The surface we want to cover is a broad, mostly greasy patch, rich in aromatic side chains and edged with charged ones. It belongs to a PAS domain S-box protein from Sulfurimonas, and the sequence here may be just one domain of it. PAS domains are common sensing modules in bacteria.

Target: MEHDNHFEFSANSSKDGIWSYDILKQEFNLSKEWKKRLGFAQDEKLGYFDYLGLIPDENRFDHHNAMHDVLENHSGELEYVHFTIQYPLITKSGEELEIEDIGNIFFNDDKKPVKIAGFHRDITNR

The binder is a 64-residue protein of three helices. Helices 1 and 3 supply most of its contacts, and helix 2 adds a few.

Starting binder: MSEEKKKYLDYLDRLEEKFKKENGGSDPVLEEIFRKFKQAIKDGDDELAFDYYKMLLKRLKELQ

Everything shown here is computed, not measured: the structures are models, and each change in binding reflects how favorably a structure prediction model rates that variant's interface.

Let's walk across the patch. In the starting model, the binder's Phe50, on helix 3, sits among the target's Tyr21, Ile23, Tyr48, Pro113 and Ile116. On helix 1, the binder's Tyr8 lies against the target's Phe49, Leu52, Arg60 and His64, while Tyr11 meets Asp57, Arg60 and His64. The binder's Leu57, further along helix 3, covers the target's His64, Met67 and His68. Around this core are charged pairs, such as binder Arg14 with target Asp57.

Each candidate is compared with the template, the best design so far. A candidate with stronger predicted binding becomes the next template.

## Candidate 1

We begin with E4P + K5R + K58R, two mutations at the start of helix 1 and one late in helix 3. Predicted binding is stronger, so all three carry forward. In the starting design, Glu4 lies against the target's Phe40, Asp50, Leu54 and Lys92. Pro4 keeps most of that contact and adds Gly53. Lys5 already touches Asp50, and Arg5 now forms a salt bridge with it. Lys58 rests on His68, whereas Arg58 pairs with Glu72. A likely reason is better charge matching: one acid near Asp50 is gone, and two arginines now meet target acids. The three mutations arrive together, so none can claim the gain.

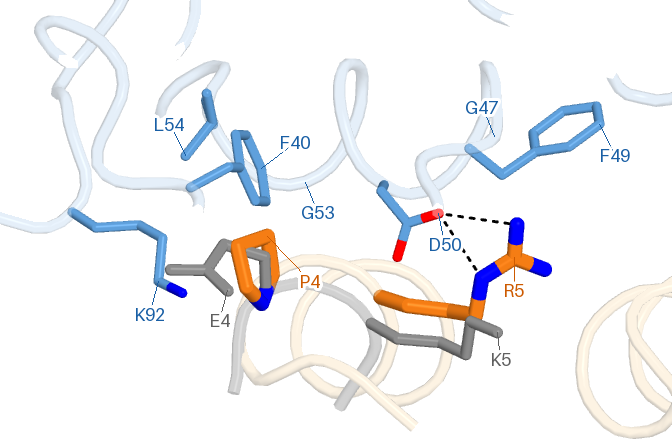
Close-up of E4P and K5R, with the old side chains in gray, the new ones in orange and target residues including Phe40, Asp50, Leu54 and Lys92 in blue. Here and below, any dashes link polar atoms that lie close in one sampled model; the text follows the consensus of the predictions, so the two can differ.

## Candidate 2

Next is P4V + Y11E, both on helix 1. Predicted binding is much weaker, and the template stays. There, Pro4 touches Asp50, Gly53, Leu54 and Lys92. Tyr11 lies against Asp57, Arg60 and His64, and its side chain hydrogen-bonds to the backbone of the target's Phe61. The model gives no dependable placement for this variant, so its new contacts can't be read. Glutamate has neither tyrosine's ring nor its hydroxyl, and it brings a negative charge close to Asp57, which probably hurts. The valine's share is unknown.

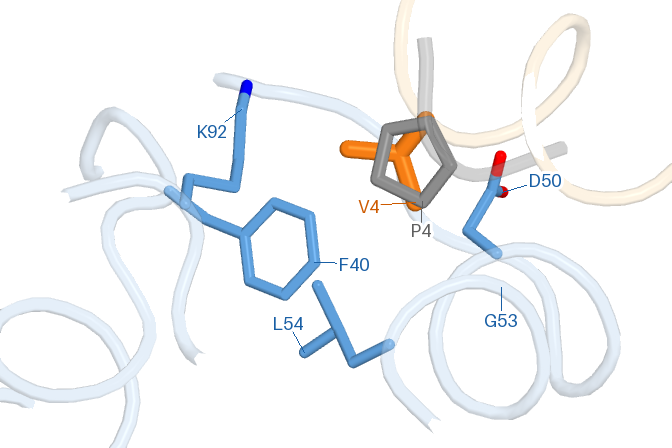
Close-up of P4V, with target residues Phe40, Asp50, Gly53, Leu54 and Lys92.

## Candidate 3

Y8E + L57H changes one residue on helix 1 and one on helix 3. Again predicted binding is much weaker, and the template is unchanged. Tyr8 has been lying on Phe49, Leu52 and Arg60 and hydrogen-bonding to His64. Leu57 has been covering His64, Met67 and His68. No trustworthy pose comes back for the pair. Glutamate could in principle attract Arg60, but it can't replace an aromatic ring against Phe49, and that may be the larger loss. The histidine is not tested apart from it.

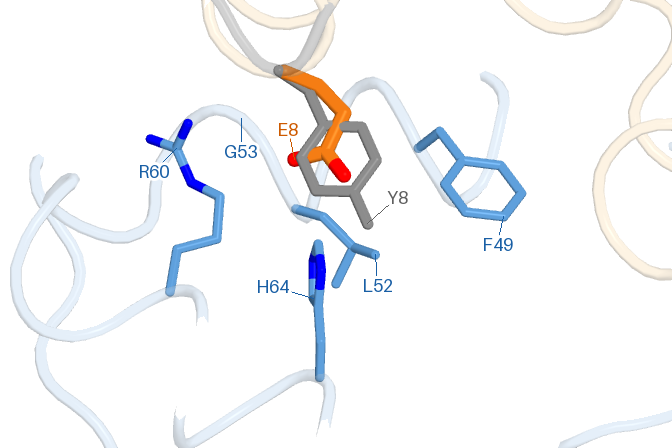
Close-up of Y8E, with target residues Phe49, Leu52, Gly53, Arg60 and His64.

## Candidate 4

Now F37H + K54V, on helices 2 and 3. This one has stronger predicted binding and becomes the template. His37 stays against the target's Phe49, just as Phe37 did. Lys54 lies on Leu71, and Val54 only grazes Leu71 and Pro113. Elsewhere, Asp46 regains a backbone hydrogen bond to Gln26, while Tyr8 loses its hydrogen bond to His64. Valine's nonpolar side chain may suit the greasy Leu71 and Pro113 better than a charged lysine, though its contact is light. The two mutations are not separated.

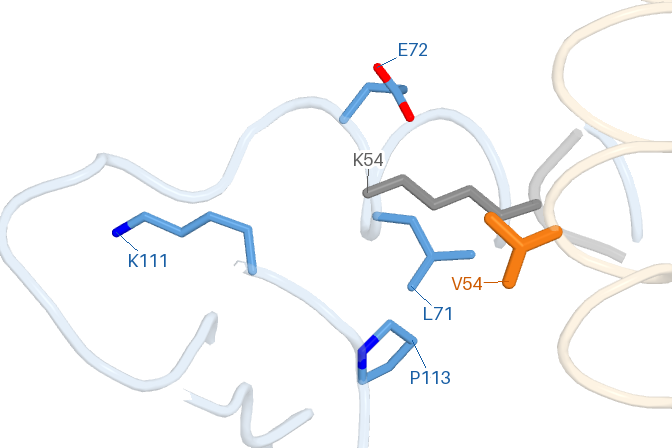
Close-up of K54V, with target residues Leu71, Glu72, Lys111 and Pro113.

## Candidate 5

P28K + Y52Q touches helix 2 and helix 3 at positions with no steady contact to the target. Predicted binding is about the same, and the template stays. Lys28 and Gln52 make no steady contact either. Nearby shifts are small: Asp46 gains a backbone hydrogen bond to Tyr21, and Pro4 lets go of Asp50. With both side chains away from the interface, a flat result is what we'd expect.

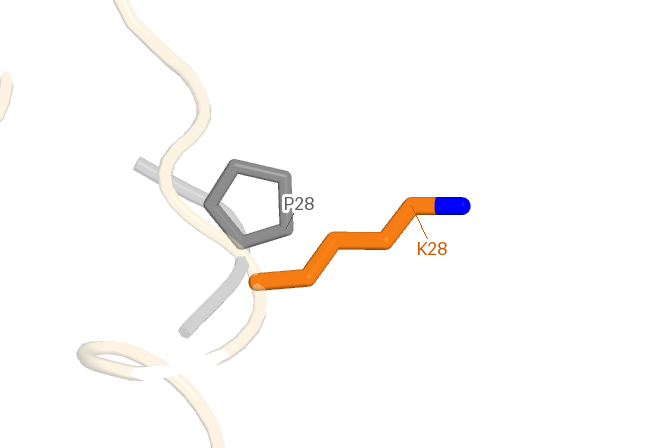
Close-up of P28K, where no target residue is close enough to be drawn.

## Candidate 6

Here we have P4Y + Y8D + F50M, two mutations on helix 1 and one on helix 3. Predicted binding drops sharply, much weaker than the template, which remains in place. Pro4 and Tyr8 hold their familiar places, and Phe50 fills its pocket of Tyr21, Ile23, Tyr48, Phe49, Pro113 and Ile116. The model can't settle on a pose for the new version. Two aromatic rings, at 8 and 50, disappear at once from an aromatic-rich surface, which plausibly matters. How the damage divides among the three remains open.

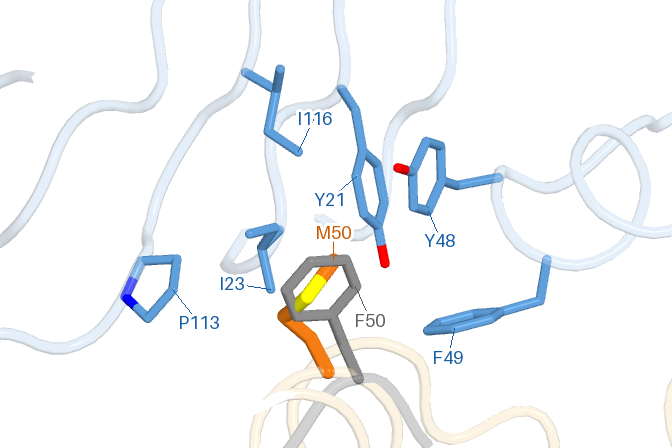
Close-up of F50M, with target residues Tyr21, Ile23, Tyr48, Phe49, Pro113 and Ile116.

## Candidate 7

E16D + K18W + N23T sits entirely on helix 1, at three positions that don't steadily touch the target. Predicted binding is stronger, and we have a new template. The new side chains make no steady contact either. The visible changes are elsewhere: Tyr11 hydrogen-bonds to His64, and Gln64 lies on Phe61 and hydrogen-bonds to Asn65, while Tyr53 gives up Met67. Those gains fit the result, but the contacts don't show how the mutations would cause them.

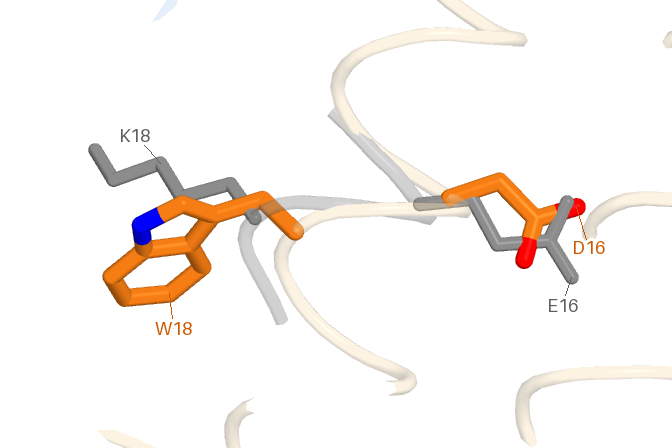
Close-up of E16D and K18W, where no target residue is close enough to be drawn.

## Candidate 8

With K6Q + K7A + E47A, two lysines on helix 1 and a glutamate on helix 3 change. Predicted binding doesn't move appreciably, so the template stays. Position 6 has no steady contact before or after, and position 7 only brushes Gly53 and Arg60 in both versions. Glu47 lies on Leu24 and Gln26; Ala47 keeps only Gln26. That small loss seems tolerable in this combination, perhaps because Glu47 makes no charged pair with the target in the template.

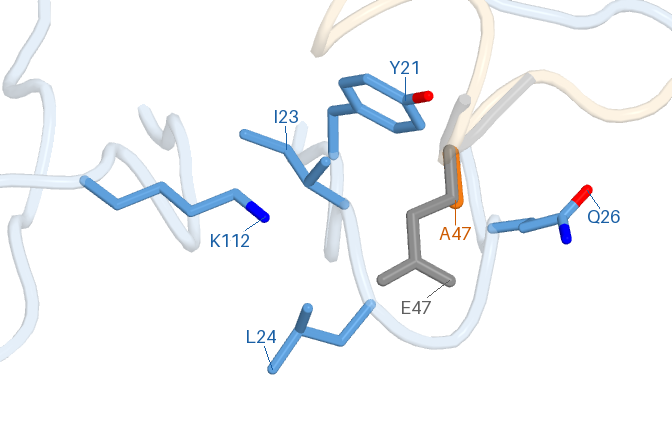
Close-up of E47A, with target residues Tyr21, Ile23, Leu24, Gln26 and Lys112.

## Candidate 9

Y8E + D45L + L57Q spans helix 1, the loop before helix 3, and helix 3 itself. Much weaker predicted binding is the verdict, and the template holds. In that template, Tyr8 covers Phe49, Leu52 and Arg60, Asp45 hydrogen-bonds to Gln26, and Leu57 covers His64, Met67 and His68. The variant has no reliable pose. One likely cost is polarity: leucine at 45 can't make a side-chain hydrogen bond to Gln26. Tyr8 is lost as well, so the blame can't be assigned.

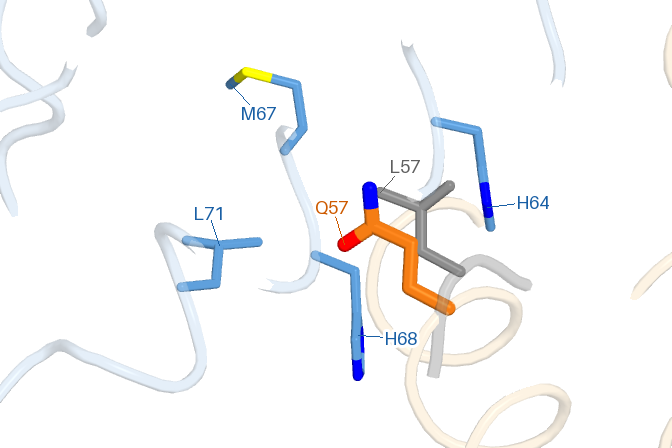
Close-up of L57Q, with target residues His64, Met67, His68 and Leu71.

## Candidate 10

P4Q + V54I + L57I makes gentler swaps on helices 1 and 3. Predicted binding is weaker, and the template is kept. The contacts look healthy, though. Gln4 keeps Gly53, Leu54 and Lys92 and adds Phe40 and Asp50. Ile54 still lies on Leu71, and Ile57 still covers His64, Met67 and His68. Arg58 does trade its salt bridge with Glu72 for contact with His68, and losing that charged pair may contribute. Otherwise the contacts don't explain the drop.

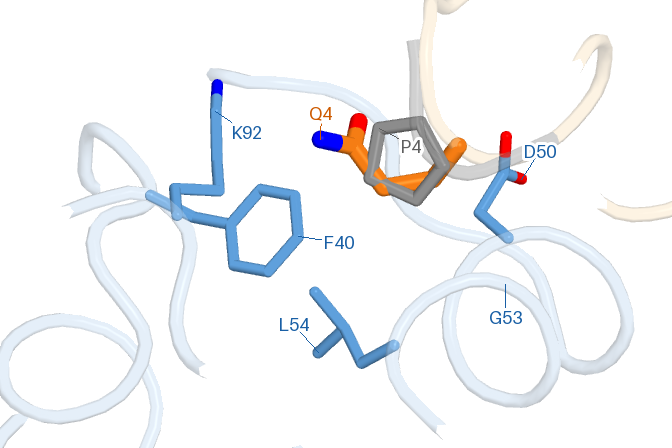
Close-up of P4Q, with target residues Phe40, Asp50, Gly53, Leu54 and Lys92.

## Candidate 11

Y11F + F19W + D46L alters two aromatics on helix 1 and the first residue of helix 3. Predicted binding is much weaker, and we return to the template. Phe11 still touches Asp57 and Arg60, but without a hydroxyl it can't make tyrosine's hydrogen bonds to His64 and the Phe61 backbone. That is a probable part of the cost. Phe19 rests on Phe61, and Trp19 finds no steady contact. Leu46 touches Gln26 but loses the backbone hydrogen bond that Asp46 makes there. Three changes overlap, so no single one is proven responsible.

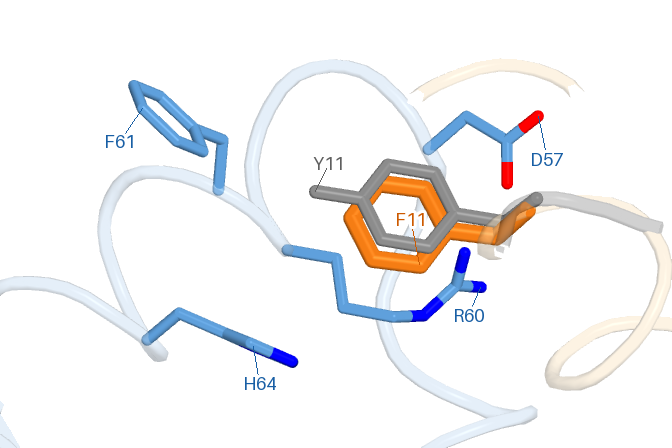
Close-up of Y11F, with target residues Asp57, Arg60, Phe61 and His64.

## Candidate 12

Y8R + L60V pairs helix 1 with the far end of helix 3. Predicted binding is again much weaker, with no change of template. The whole binder shifts on the target. Arg8 now lies on Asp50, leaving behind Phe49, Leu52 and Arg60. Val60 touches Phe61, where Leu60 only grazed Phe61 and His64. Pro4 loses Gly53 and Leu54, and Ser2 loses its hydrogen bond to Asp50. Arginine likely fits poorly at Tyr8's old site, since it would face the target's own Arg60 and offers no ring to Phe49.

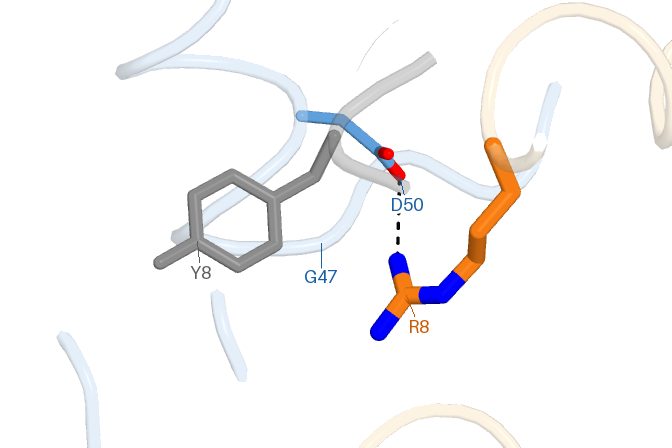
Close-up of Y8R, with the old binder laid onto the new pose and target residues Gly47 and Asp50.

## Candidate 13

E47Q + L57V, both on helix 3, comes next. Predicted binding is about the same, and the template stays. Gln47 keeps Leu24 and Gln26 and adds Ile23. Val57 holds His64 and His68 but drops Met67, which Tyr53 now picks up. Valine is smaller than leucine but still nonpolar, which may be why the patch accepts it here.

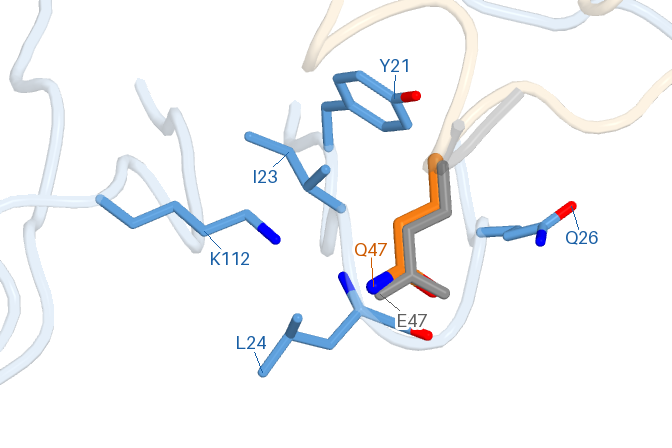
Close-up of E47Q, with target residues Tyr21, Ile23, Leu24, Gln26 and Lys112.

## Candidate 14

P4L + F19M changes both ends of helix 1. Predicted binding is weaker, and the template survives. Leu4 touches Phe40, Asp50, Gly53 and Leu54 but lets go of Lys92. Met19 makes no steady contact, where Phe19 rested on Phe61. Tyr8 also loses Arg60. Losing an aromatic contact at Phe61 may play a part, but the pair leaves each mutation's share unresolved.

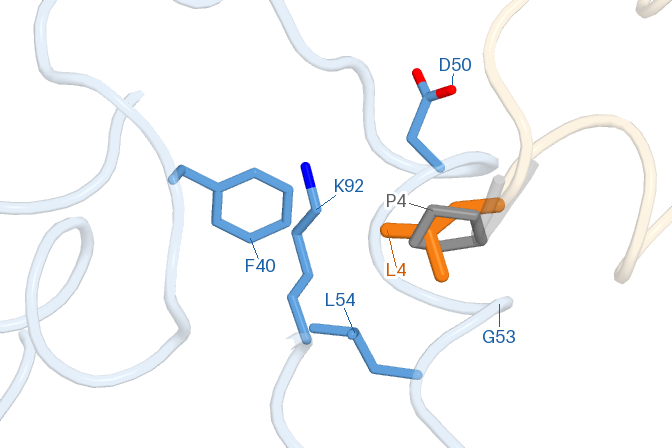
Close-up of P4L, with target residues Phe40, Asp50, Gly53, Leu54 and Lys92.

## Candidate 15

I41L + Y52Q + K61H has one mutation on helix 2 and two on helix 3. This time predicted binding is stronger, and the trio enters the template. Leu41 stays on Phe49, as Ile41 did. Position 52 remains without steady contact. His61 keeps His68 but gives up lysine's salt bridge with Asp69. Tyr8 also loses Leu52, Tyr11 its hydrogen bond to His64, and Phe19 its contact with Phe61. On paper that is mostly loss, so the contacts don't explain the gain.

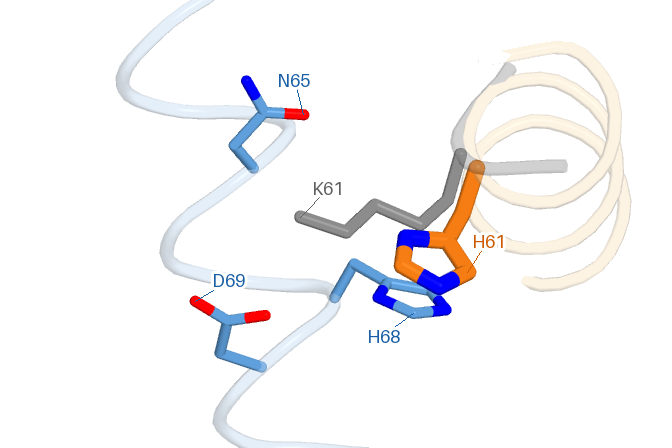
Close-up of K61H, with target residues Asn65, His68 and Asp69.

## Candidate 16

D45Q + D46W + A49N clusters where the loop runs into helix 3. Predicted binding is much weaker, and the template stands. Asp45's hydrogen bond to Gln26 vanishes with Gln45. Trp46 touches Gln26, Gly47 and Phe49 and keeps the backbone hydrogen bond to Gln26, but the one to Tyr21 is gone. Ala49 lies on Phe49, while Asn49 has no steady contact. A polar asparagine is probably a poor partner for that phenylalanine, though three neighboring changes can't be untangled.

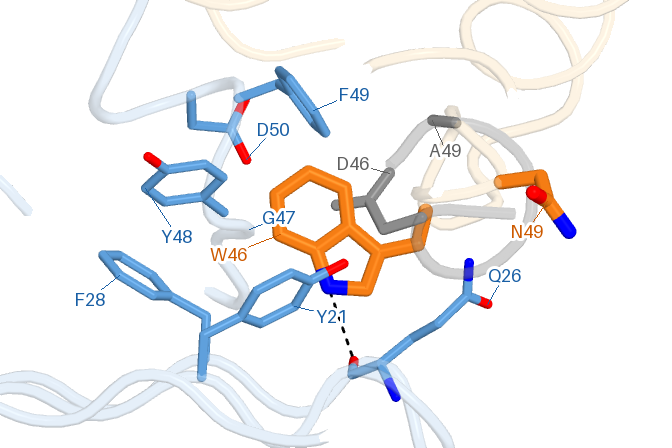
Close-up of D46W and A49N, with target residues including Tyr21, Gln26, Gly47, Phe49 and Asp50.

## Candidate 17

Y8M + D45Y + E47F spans helix 1, the loop and helix 3. Predicted binding is much weaker, and the template is not replaced. Met8 touches Phe49, Leu52, Gly53 and Arg60, more residues than Tyr8 does. Tyr45 only brushes Gln26, losing the hydrogen bond. Phe47 sits on Tyr21, Ile23 and Gln26. Meanwhile, Arg14 loses its salt bridge with Asp57, and His37 leaves Phe49. Methionine's lack of an aromatic ring may matter more than its contact count suggests, but the other two mutations cloud the picture.

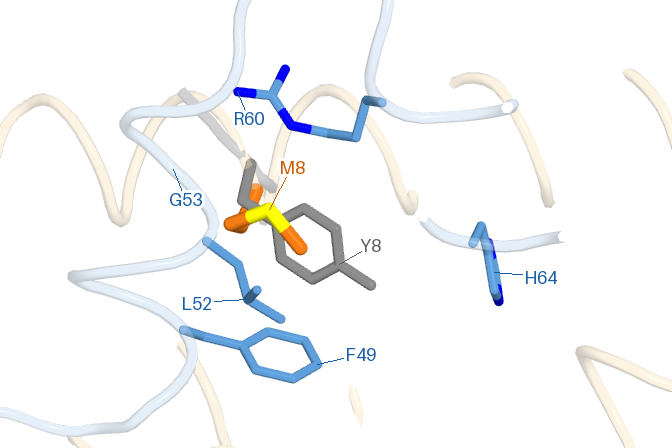
Close-up of Y8M, with target residues Phe49, Leu52, Gly53, Arg60 and His64.

## The final template

The template left standing is candidate 15, whose predicted binding is much stronger than the starting design's.

Final binder: MSEPRKKYLDYLDRLDEWFKKETGGSDPVLEEIFRKHKQALKDGDDELAFDQYVMLLRRLHELQ

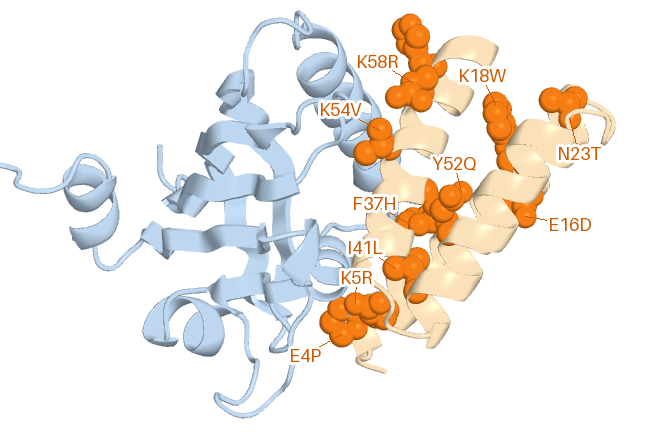
The whole final complex, with the target in pale blue, the binder in pale orange and the side chains that differ from the start as orange spheres.

## What this target wants

The predictions favor aromatic rings at the center. Keep tyrosine at binder position 8, against Phe49 and Arg60: glutamate, aspartate, arginine and methionine all appear in much weaker candidates, though always with other mutations. Keep tyrosine at 11 too, where both ring and hydroxyl seem useful near Asp57, Arg60 and His64. Phenylalanine at 50 fills the greasy pocket around Ile23 and Tyr48, and its one replacement, methionine, comes in a much weaker trio.

Position 57 favors a nonpolar side chain over His64, Met67 and His68. Leucine is the safe choice and valine looks tolerable, while histidine and glutamine appear only in much weaker company. At 49, small, nonpolar alanine suits Phe49.

On the rim, match charges: arginine at 5 for Asp50, and arginine at 14 for Asp57. Aspartate at 45 offers Gln26 a hydrogen bond, and every swap there falls in a much weaker candidate. Aspartate at 46 is also best left alone, although its useful hydrogen bonds come from the backbone. Proline at 4 outlasts valine, tyrosine, glutamine and leucine, for reasons the contacts don't reveal.

There is freedom as well. Position 47 accepts alanine or glutamine without a predicted change, and positions away from the interface can vary; some of those mutations even accompany gains. What to avoid is acids at 8 or 11, polar groups against the greasy center, and trusting contact counts alone. Since most mutations were tried in groups, treat these as leanings, not rules.